The target is the ATP-binding protein of a sulfate transport system from Pseudomonadota.

Target sequence: MSPPSQATGSPYLHADAVSVSYGATRVLDRVSLTVARGELVALLGSSGCGKTTLLRAIAGFVTPTEGRIVVDGRDITRLPPEARGTAMMFQSYALWPHMNVAANIGYGLRMRGRPRDEIAKRVGEMLRLLQLDGYGERSIAALSGGQKQRVALGRALAVDPSVLLLDEPMSNLDYRVRLELRHELRALQQRVGITAVYVTHDREEALTLADRIAVIDAGRIAQLGTPDEVFHRPVSPFVAGFMGADNAIDVVHAGDGWSWPAGGAGTRARAHFRADRARLAPPGTDAGRGTLAIDGAVVQRVYLGTQYRYRVHAGADDFWVDDPERRDEGAAVRVLVPPDALLVFPAAA

The site consisted mostly of loops and helices. It included the target's aromatic Tyr22, Phe61, Phe90, Trp96 and Tyr107, its nonpolar Pro80, Pro81 and Met111, and its charged Arg56, Glu82 and Arg112.

Starting minibinder, 87 residues long: MLILLEAYPVEDNKGENYMHDAVYDKDEKKYKLKTYKYDDDDDDDDDDDPELVAEYELDYDNKDLSLDEQIWKIIEKRYKQKVDLYR

The two are predicted to dock like this:
């Protein structure tokens, strides 16, 4: 049976044209975001773009100057934080190091005055869910970074939140731990069915974890879409570059395709492409129909193991191109970019 | 009854460790930042509670400063240093 039809119904979380200012500084500018029930949406952007501010506005720590926030059909815009039913998982985890695992997970329930037997039952459920059976009495100091993260997640989930808010939860973990925890976090979120907003600056986290990605730039949503849409069909040069297509060159369309140099008659545009979607060929190589050909010289070679990454100088521009064949610095080359690898944006006319 | 809103661990320049709990006290109907000191140098028994060393009232209805701005200012003033709070 397919998952619930949340894509065809009302969104579970709806930030509707939300603006936030700190004094005279506008940090968010009419941001709109929808999240379906059980969906994980990643907020992706550079430091200072407003992604954490949006998260805090949803949590109630910041009141929007404009717009509204709706959860499960209920306008929560003016509700204080304690009335919203959200739970945050912080980058620092904020675990009490003198409390054991069980005490950390049950902390919010204890603060609320819940009976001791009810707390113990809920903590037991969380430990099983987190695959931390038998860890209840263990000291926080004895845990790996990944185990600490799972405990922090268990603490957030123990109070049964309506929305889980995750603020850069993997920022200081080594690469292999991050890979494992991404899969575990996603599997857990799906198993619980919790609606989540995940703040990150890491493209790989967003692409691998999220149902949809909101790319945020300067307090505005630059693009909202599935990982596939944002990665392969960016709507702007900013999003293209952010997703790794940061080679850029002026091109002209004259007849049967885009060509370089951009001098002459035809429609001018700016083309973006990824280093791994281009290749090097000898000068004079026939590009074939529709392939962009750029003549240049190798100015730098970087070994990547399976291939080299070359910096190529052509006209007034430098590009990066991946190619397995060794070439010397100074070599004349032709850069070939197939038409399905070009991301073309209108030039300011 | 207390509702935990957010927690901020801080290490001061002397190496002392603190936890700042932003809470709503439902009985008093007040927002508070409760500052606790704890010792992480020894293998302490888990029975010891951290020491409450300060308590600050927060004003949800403040027109000039949001809750997070109030918390930020309290923490920075207390330690007289720039503290990395996640923004």

All structures and outcomes described here were computed, and none was measured in an experiment. Each trial was made from, and compared with, the best design so far, called the reference.

## Trial 1: Asp48 to Ser

Changing the binder's Asp48 to Ser left predicted binding about the same, and the starting design remained the reference. Both residues only grazed the target's His98 from a loop, suggesting that the negative charge contributed little.

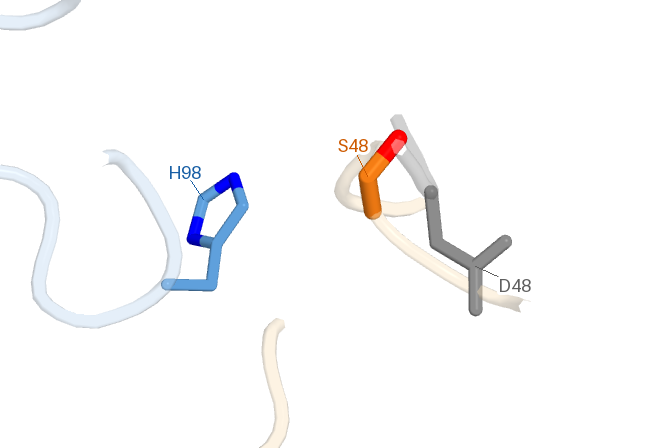
Asp48 to Ser, with the old side chain in gray, the new one in orange and the target's His98 in blue. Each close-up shows one of several predicted models, with close polar atoms joined by dashes; a bond that most other predictions lack is treated as absent in the text.

## Trial 2: Tyr8 to Met

Tyr8 to Met was predicted to improve binding greatly, and this design became the reference. The tyrosine, in the binder's first strand, had brushed the target's Arg56 and Phe61, whereas methionine made no persistent contact. Removing a bulky ring may have let the strand settle better, but the contacts alone did not explain the gain.

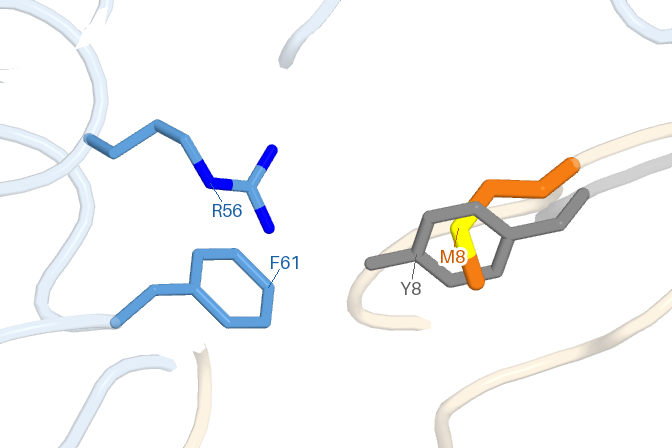
Tyr8 to Met, with the target's Arg56 and Phe61.

## Trial 3: Positions 6, 38 and 86

Together, Glu6 to Gln, Tyr38 to Val and Tyr86 to Arg were predicted to be harmless, but they brought no gain and were dropped. Gln6 still lay against the target's Phe61 and Phe90 but, being uncharged, lost the salt bridge to Arg56. In the binder's loops, Val38 touched the target's Trp96 as well as Pro97. Arg86 stayed on the target's Val27, left Tyr22 and Thr25, and formed a backbone hydrogen bond with Gly50. A salt bridge also appeared between binder Asp49 and target Arg110, so gains may have offset losses.

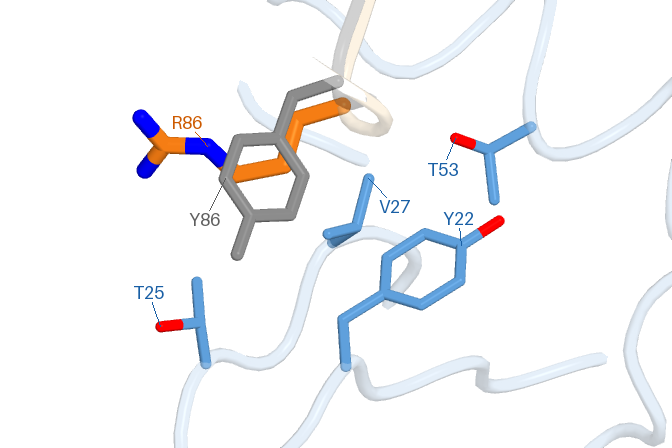
Tyr86 to Arg, with the target's Tyr22, Thr25, Val27 and Thr53.

## Trial 4: Asp68 to Ile

Predicted binding was weaker with Asp68 to Ile, which was not kept. From the binder's first helix, aspartate had made a hydrogen bond to the target's Tyr22 and a salt bridge to Arg56. Isoleucine packed against both and preserved the backbone hydrogen bond to the target's Phe61, but its hydrocarbon side chain could replace neither polar interaction. Binder Pro9 also lost contact with target Ala94, so the cost may not have been purely local.

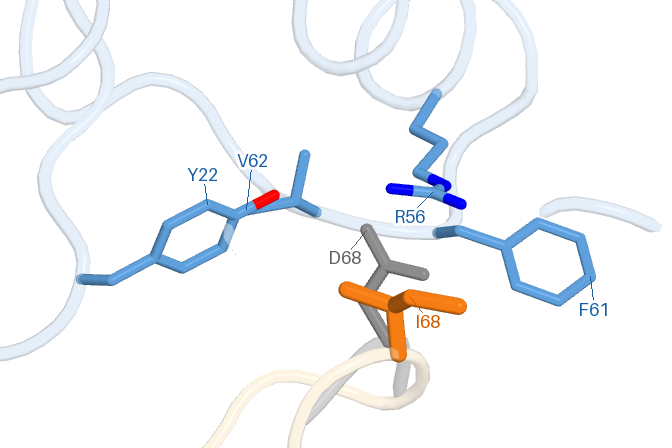
Asp68 to Ile, with the target's Tyr22, Arg56, Phe61 and Val62.

## Trial 5: Tyr86 to Thr

Tyr86 to Thr made little difference to predicted binding, and the reference stood. The smaller loop residue still reached the target's Val27 but no longer Tyr22 or Thr25, while binder Asp68 gained packing against that tyrosine. The ring at position 86 appeared dispensable.

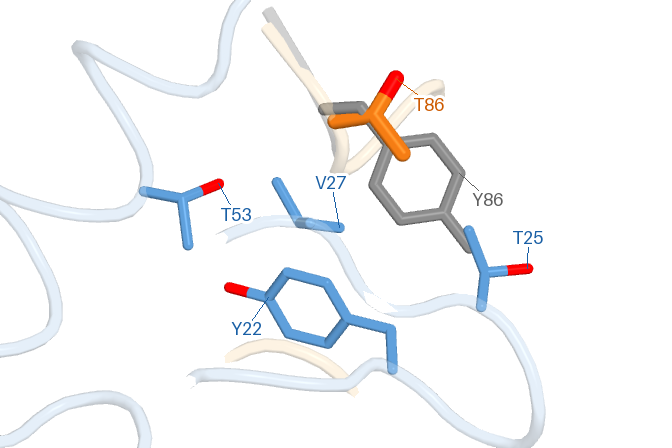
Tyr86 to Thr, with the target's Tyr22, Thr25, Val27 and Thr53.

## Trial 6: Ser66 to Ile

Ser66 to Ile was predicted to impair binding severely and was discarded. Serine had rested on the target's Val62, just before the binder's first helix. The variant could not be placed reliably on the target, leaving its contacts unknown. Serine often stabilizes the start of a helix, and a larger, branched side chain may have fitted poorly there.

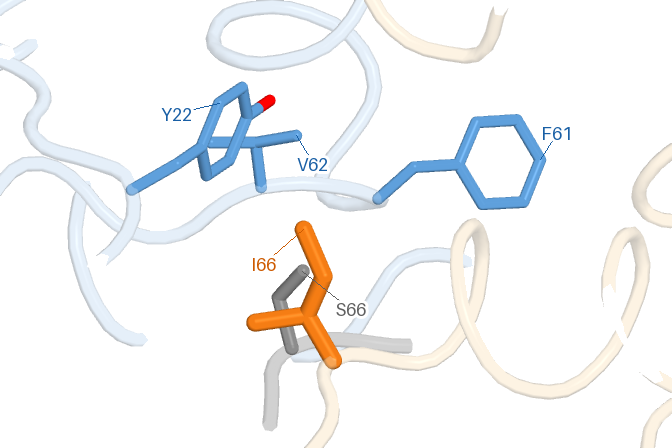
Ser66 to Ile, with the target's Tyr22, Phe61 and Val62.

## Trial 7: Positions 4, 5 and 24

The combination of Leu4 to Phe, Leu5 to Phe and Tyr24 to His was predicted to be harmful and was set aside. In the first strand, Leu4 had packed against the target's Tyr107 and Met111, and Leu5 against its Phe61, Pro81 and Glu82. The binder now shifted, bringing Phe4 onto the target's Phe61 and Phe90 and leaving Phe5 in faint contact with its Tyr107 and Arg155. His24 stayed on the target's Glu82 and added a hydrogen bond to it.

New contacts formed elsewhere, but binder Leu2 lost its backbone hydrogen bonds to target Met111 and Arg112. The phenyl rings may have been too large for the original arrangement, although no substitution was tested alone.

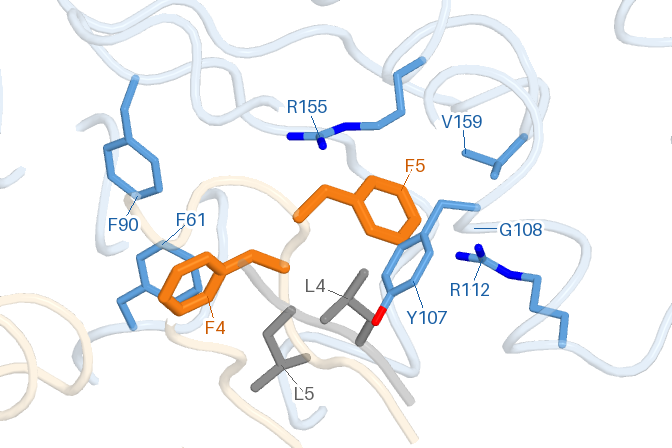
Leu4 to Phe and Leu5 to Phe, with the old binder laid onto the new pose and target residues including Phe61, Phe90, Tyr107 and Arg155.

## Trial 8: Tyr60 to Ile

Tyr60 to Ile weakened predicted binding, so the tyrosine stayed. From a binder loop, it had hydrogen-bonded to the backbone of the target's Arg78 and Leu79 and lain against Pro80 and Pro81. Isoleucine retained only the Pro80 contact, and binder Asp68 lost its hydrogen bond to target Tyr22. New contacts from binder Ala7 and Tyr86 apparently did not compensate. Tyrosine probably suited this target loop by offering a ring to the prolines and a hydroxyl to the backbone.

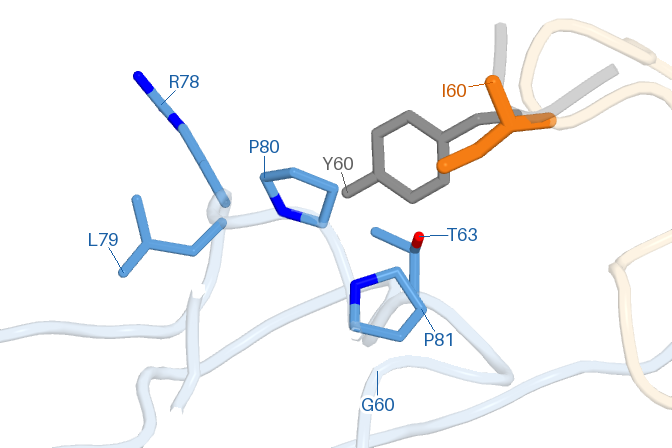
Tyr60 to Ile, with target residues including Arg78, Leu79, Pro80 and Pro81.

## Trial 9: Asp68 to Glu

With Asp68 to Glu, predicted binding was much weaker, and the reference was unchanged. Glutamate touched the target's Arg56, Phe61 and Val62 but lacked the Tyr22 hydrogen bond and the Arg56 salt bridge. Binder residues 67 and 68 also lost their backbone hydrogen bonds to Phe61. Since the charge was the same, the extra methylene group probably displaced the start of the helix.

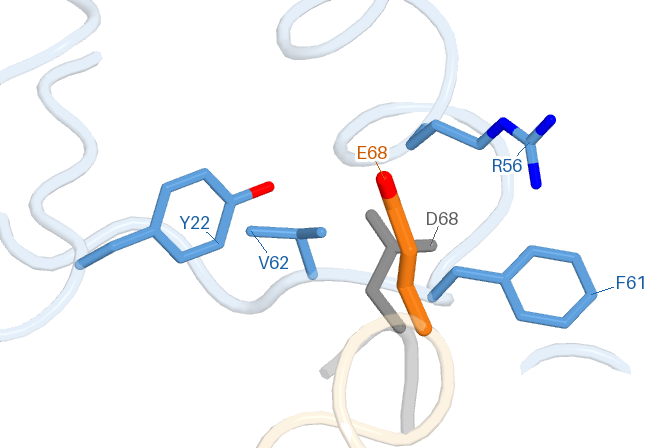
Asp68 to Glu, with the target's Tyr22, Arg56, Phe61 and Val62.

## Trial 10: Ile3 to Asp

Ile3 to Asp was predicted to impair binding and was not adopted. Isoleucine, in the first strand, had packed against the target's Glu82 and Arg112. Aspartate formed a salt bridge with the arginine but remained beside the glutamate. Repulsion between the acids and the loss of nonpolar surface may have outweighed the new ion pair.

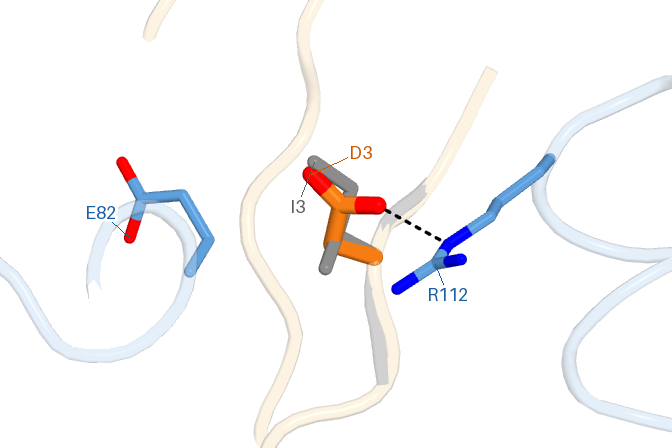
Ile3 to Asp, with the target's Glu82 and Arg112.

## Trial 11: Asp21 to Glu

Predicted binding was stronger with Asp21 to Glu, which joined Met8 in the reference. Aspartate, in the second strand, had hydrogen-bonded to the target's Tyr107. Glutamate hydrogen-bonded to both Trp96 and Tyr107 and packed against them. Its added length seemed to bring the carboxylate within reach of the polar groups on both rings.

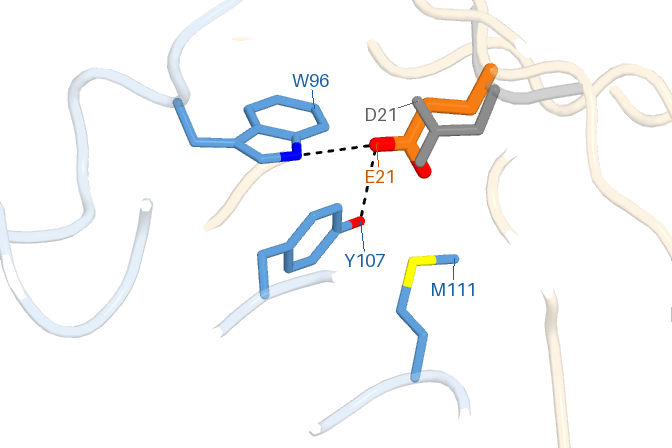
Asp21 to Glu, with the target's Trp96, Tyr107 and Met111.

## Trial 12: Positions 6, 8 and 31

Glu6 to Gln, Met8 to Gln and Tyr31 to His were jointly predicted to be neutral and were not carried forward. Gln6 replaced the salt bridge to the target's Arg56 with a hydrogen bond, and Gln8, like methionine, had no lasting contact. His31, in the third strand, preserved tyrosine's hydrogen bond and packing with the target's Glu82. Elsewhere, binder Tyr60 and Ser66 gained contacts, while Met1 left the target's Arg112 and Asp68 lost its hydrogen bond to the target's Tyr22. These exchanges may have balanced.

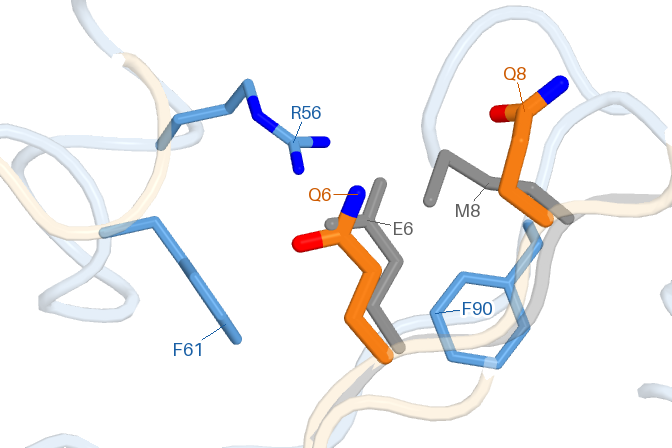
Glu6 to Gln and Met8 to Gln, with the target's Arg56, Phe61 and Phe90.

## Trial 13: Glu21 to Tyr

Glu21 to Tyr was predicted to be very harmful, and glutamate was retained. Tyrosine lay against the target's Ala94, Trp96 and Pro97 and bonded to the Leu95 backbone, but the hydrogen bonds to Trp96 and Tyr107 disappeared. Contacts along the first strand also rearranged, with binder Leu2 losing its backbone bond and packing with target Met111. The ring may have disturbed the fit well beyond its own position.

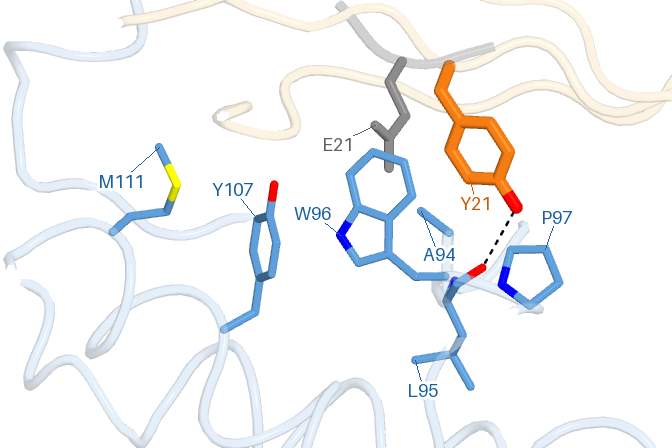
Glu21 to Tyr, with target residues including Leu95, Trp96 and Tyr107.

## Trial 14: Asp49 to Glu

Asp49 to Glu left predicted binding essentially unchanged and was not kept. Aspartate had only skimmed the target's His98, and glutamate found no regular partner. Like its neighbor at 48, this loop position appeared peripheral.

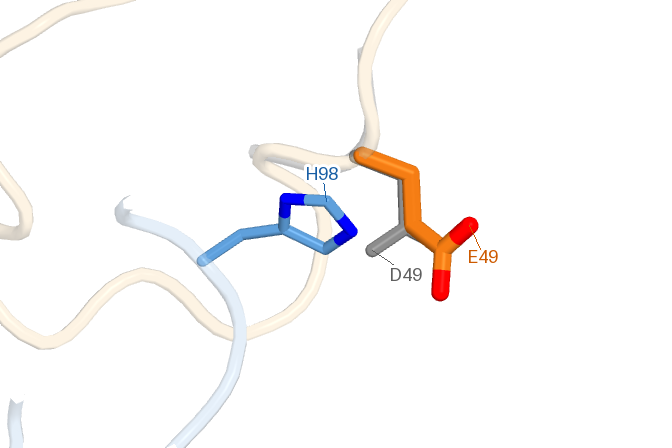
Asp49 to Glu, with the target's His98.

## Trial 15: Asp68 to Ile with Glu21

Asp68 to Ile, repeated on the reference containing Glu21, was predicted to be harmless, though it did not displace that design. Isoleucine again gave up the polar interactions with the target's Tyr22 and Arg56 while keeping the packing and the backbone bond to Phe61. Unlike in trial 4, binder Pro9 lost no contact, and binder Arg87 gained a backbone hydrogen bond to target Thr52. The cost of this substitution seemed to depend on the rest of the interface.

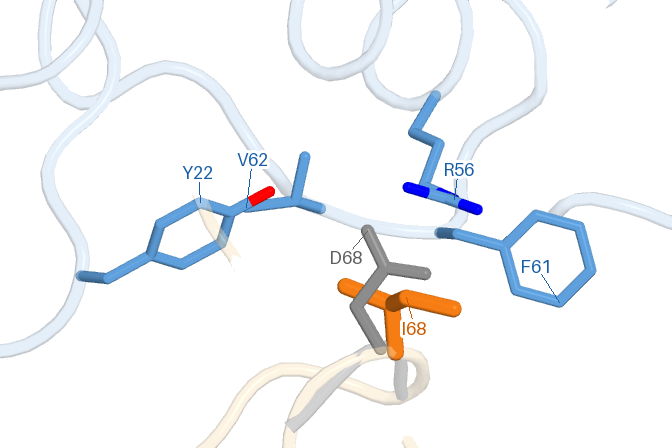
Asp68 to Ile, with the target's Tyr22, Arg56, Phe61 and Val62.

## Trial 16: Asp68 to Glu with Glu21

Asp68 to Glu, repeated on the same reference, was predicted to impair binding and was rejected. Glutamate again lost the hydrogen bond to the target's Tyr22, along with packing against it. This time it kept the Arg56 salt bridge and Phe61 backbone bond, perhaps explaining the milder penalty than in trial 9. Isoleucine had stayed against Tyr22 and fared better on both references, suggesting that fit mattered more than charge alone.

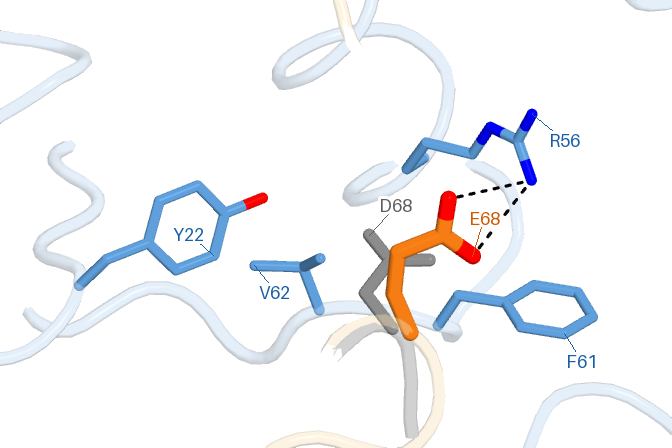
Asp68 to Glu, with the target's Tyr22, Arg56, Phe61 and Val62.

## Trial 17: Positions 2, 31 and 72

Leu2 to Tyr, Tyr31 to His and Trp72 to Phe were together predicted to be helpful, and all entered the reference. Tyr2 kept the backbone hydrogen bonds to the target's Met111 and Arg112 and the packing against Met111. His31 maintained the interactions with the target's Glu82, and neither residue at helix position 72 contacted the target consistently. Binder Tyr60 gained packing against target Leu79, but the contacts offered little explanation, and no single substitution could be credited.

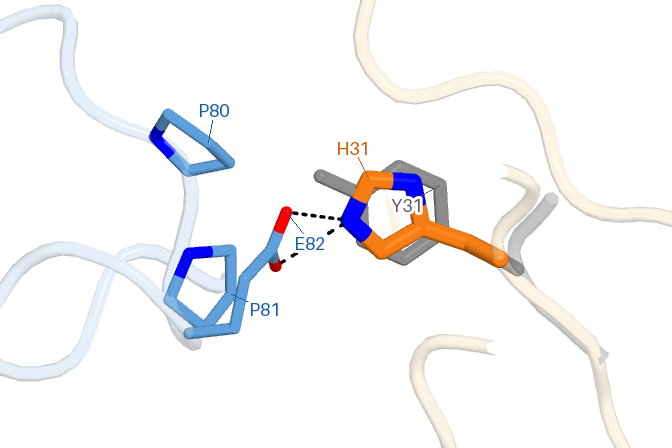
Tyr31 to His, with the target's Pro80, Pro81 and Glu82.

## The resulting design

The best design came from trial 17 and carried Leu2 to Tyr, Tyr8 to Met, Asp21 to Glu, Tyr31 to His and Trp72 to Phe. Its predicted binding was far stronger than at the start, and its interface was modelled with confidence.

Final sequence: MYILLEAMPVEDNKGENYMHEAVYDKDEKKHKLKTYKYDDDDDDDDDDDPELVAEYELDYDNKDLSLDEQIFKIIEKRYKQKVDLYR

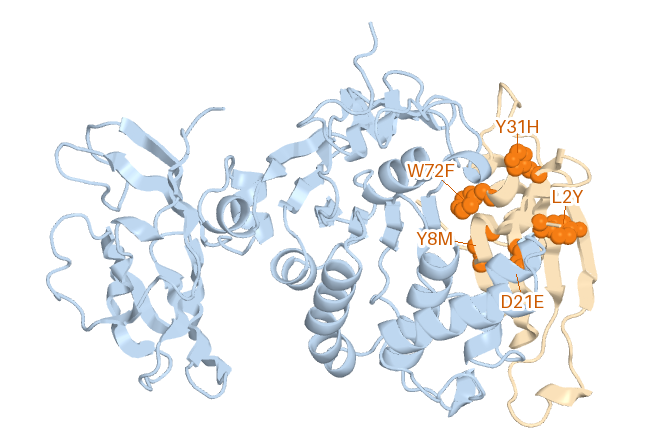
The final complex, with the target in pale blue, the binder in pale orange and the side chains that differ from the start as orange spheres.

The predictions favored a first strand whose backbone bonded to the target's Met111 and Arg112 at binder position 2, followed by aliphatic side chains at positions 3 to 5, with methionine preferred to tyrosine at 8. They favored glutamate at binder position 21 to reach the target's Trp96 and Tyr107, and tyrosine at 60 to meet the target segment from Arg78 to Pro81. Near the target's Phe61, they favored a small serine at 66 and a short aspartate at 68, where isoleucine was tolerated only on the reference containing Glu21. Tyrosine or histidine at 31 could hydrogen-bond to the target's Glu82, and binder positions 48, 49 and 86 accepted the changes tried.

The predictions argued against aspartate at binder position 3, tyrosine at 21, isoleucine at 60 or 66 and glutamate at 68, and less certainly against paired phenylalanines at 4 and 5. Above all, they favored side chains sized to reach their partners while leaving intact the backbone hydrogen bonds to the target's Phe61 and Met111.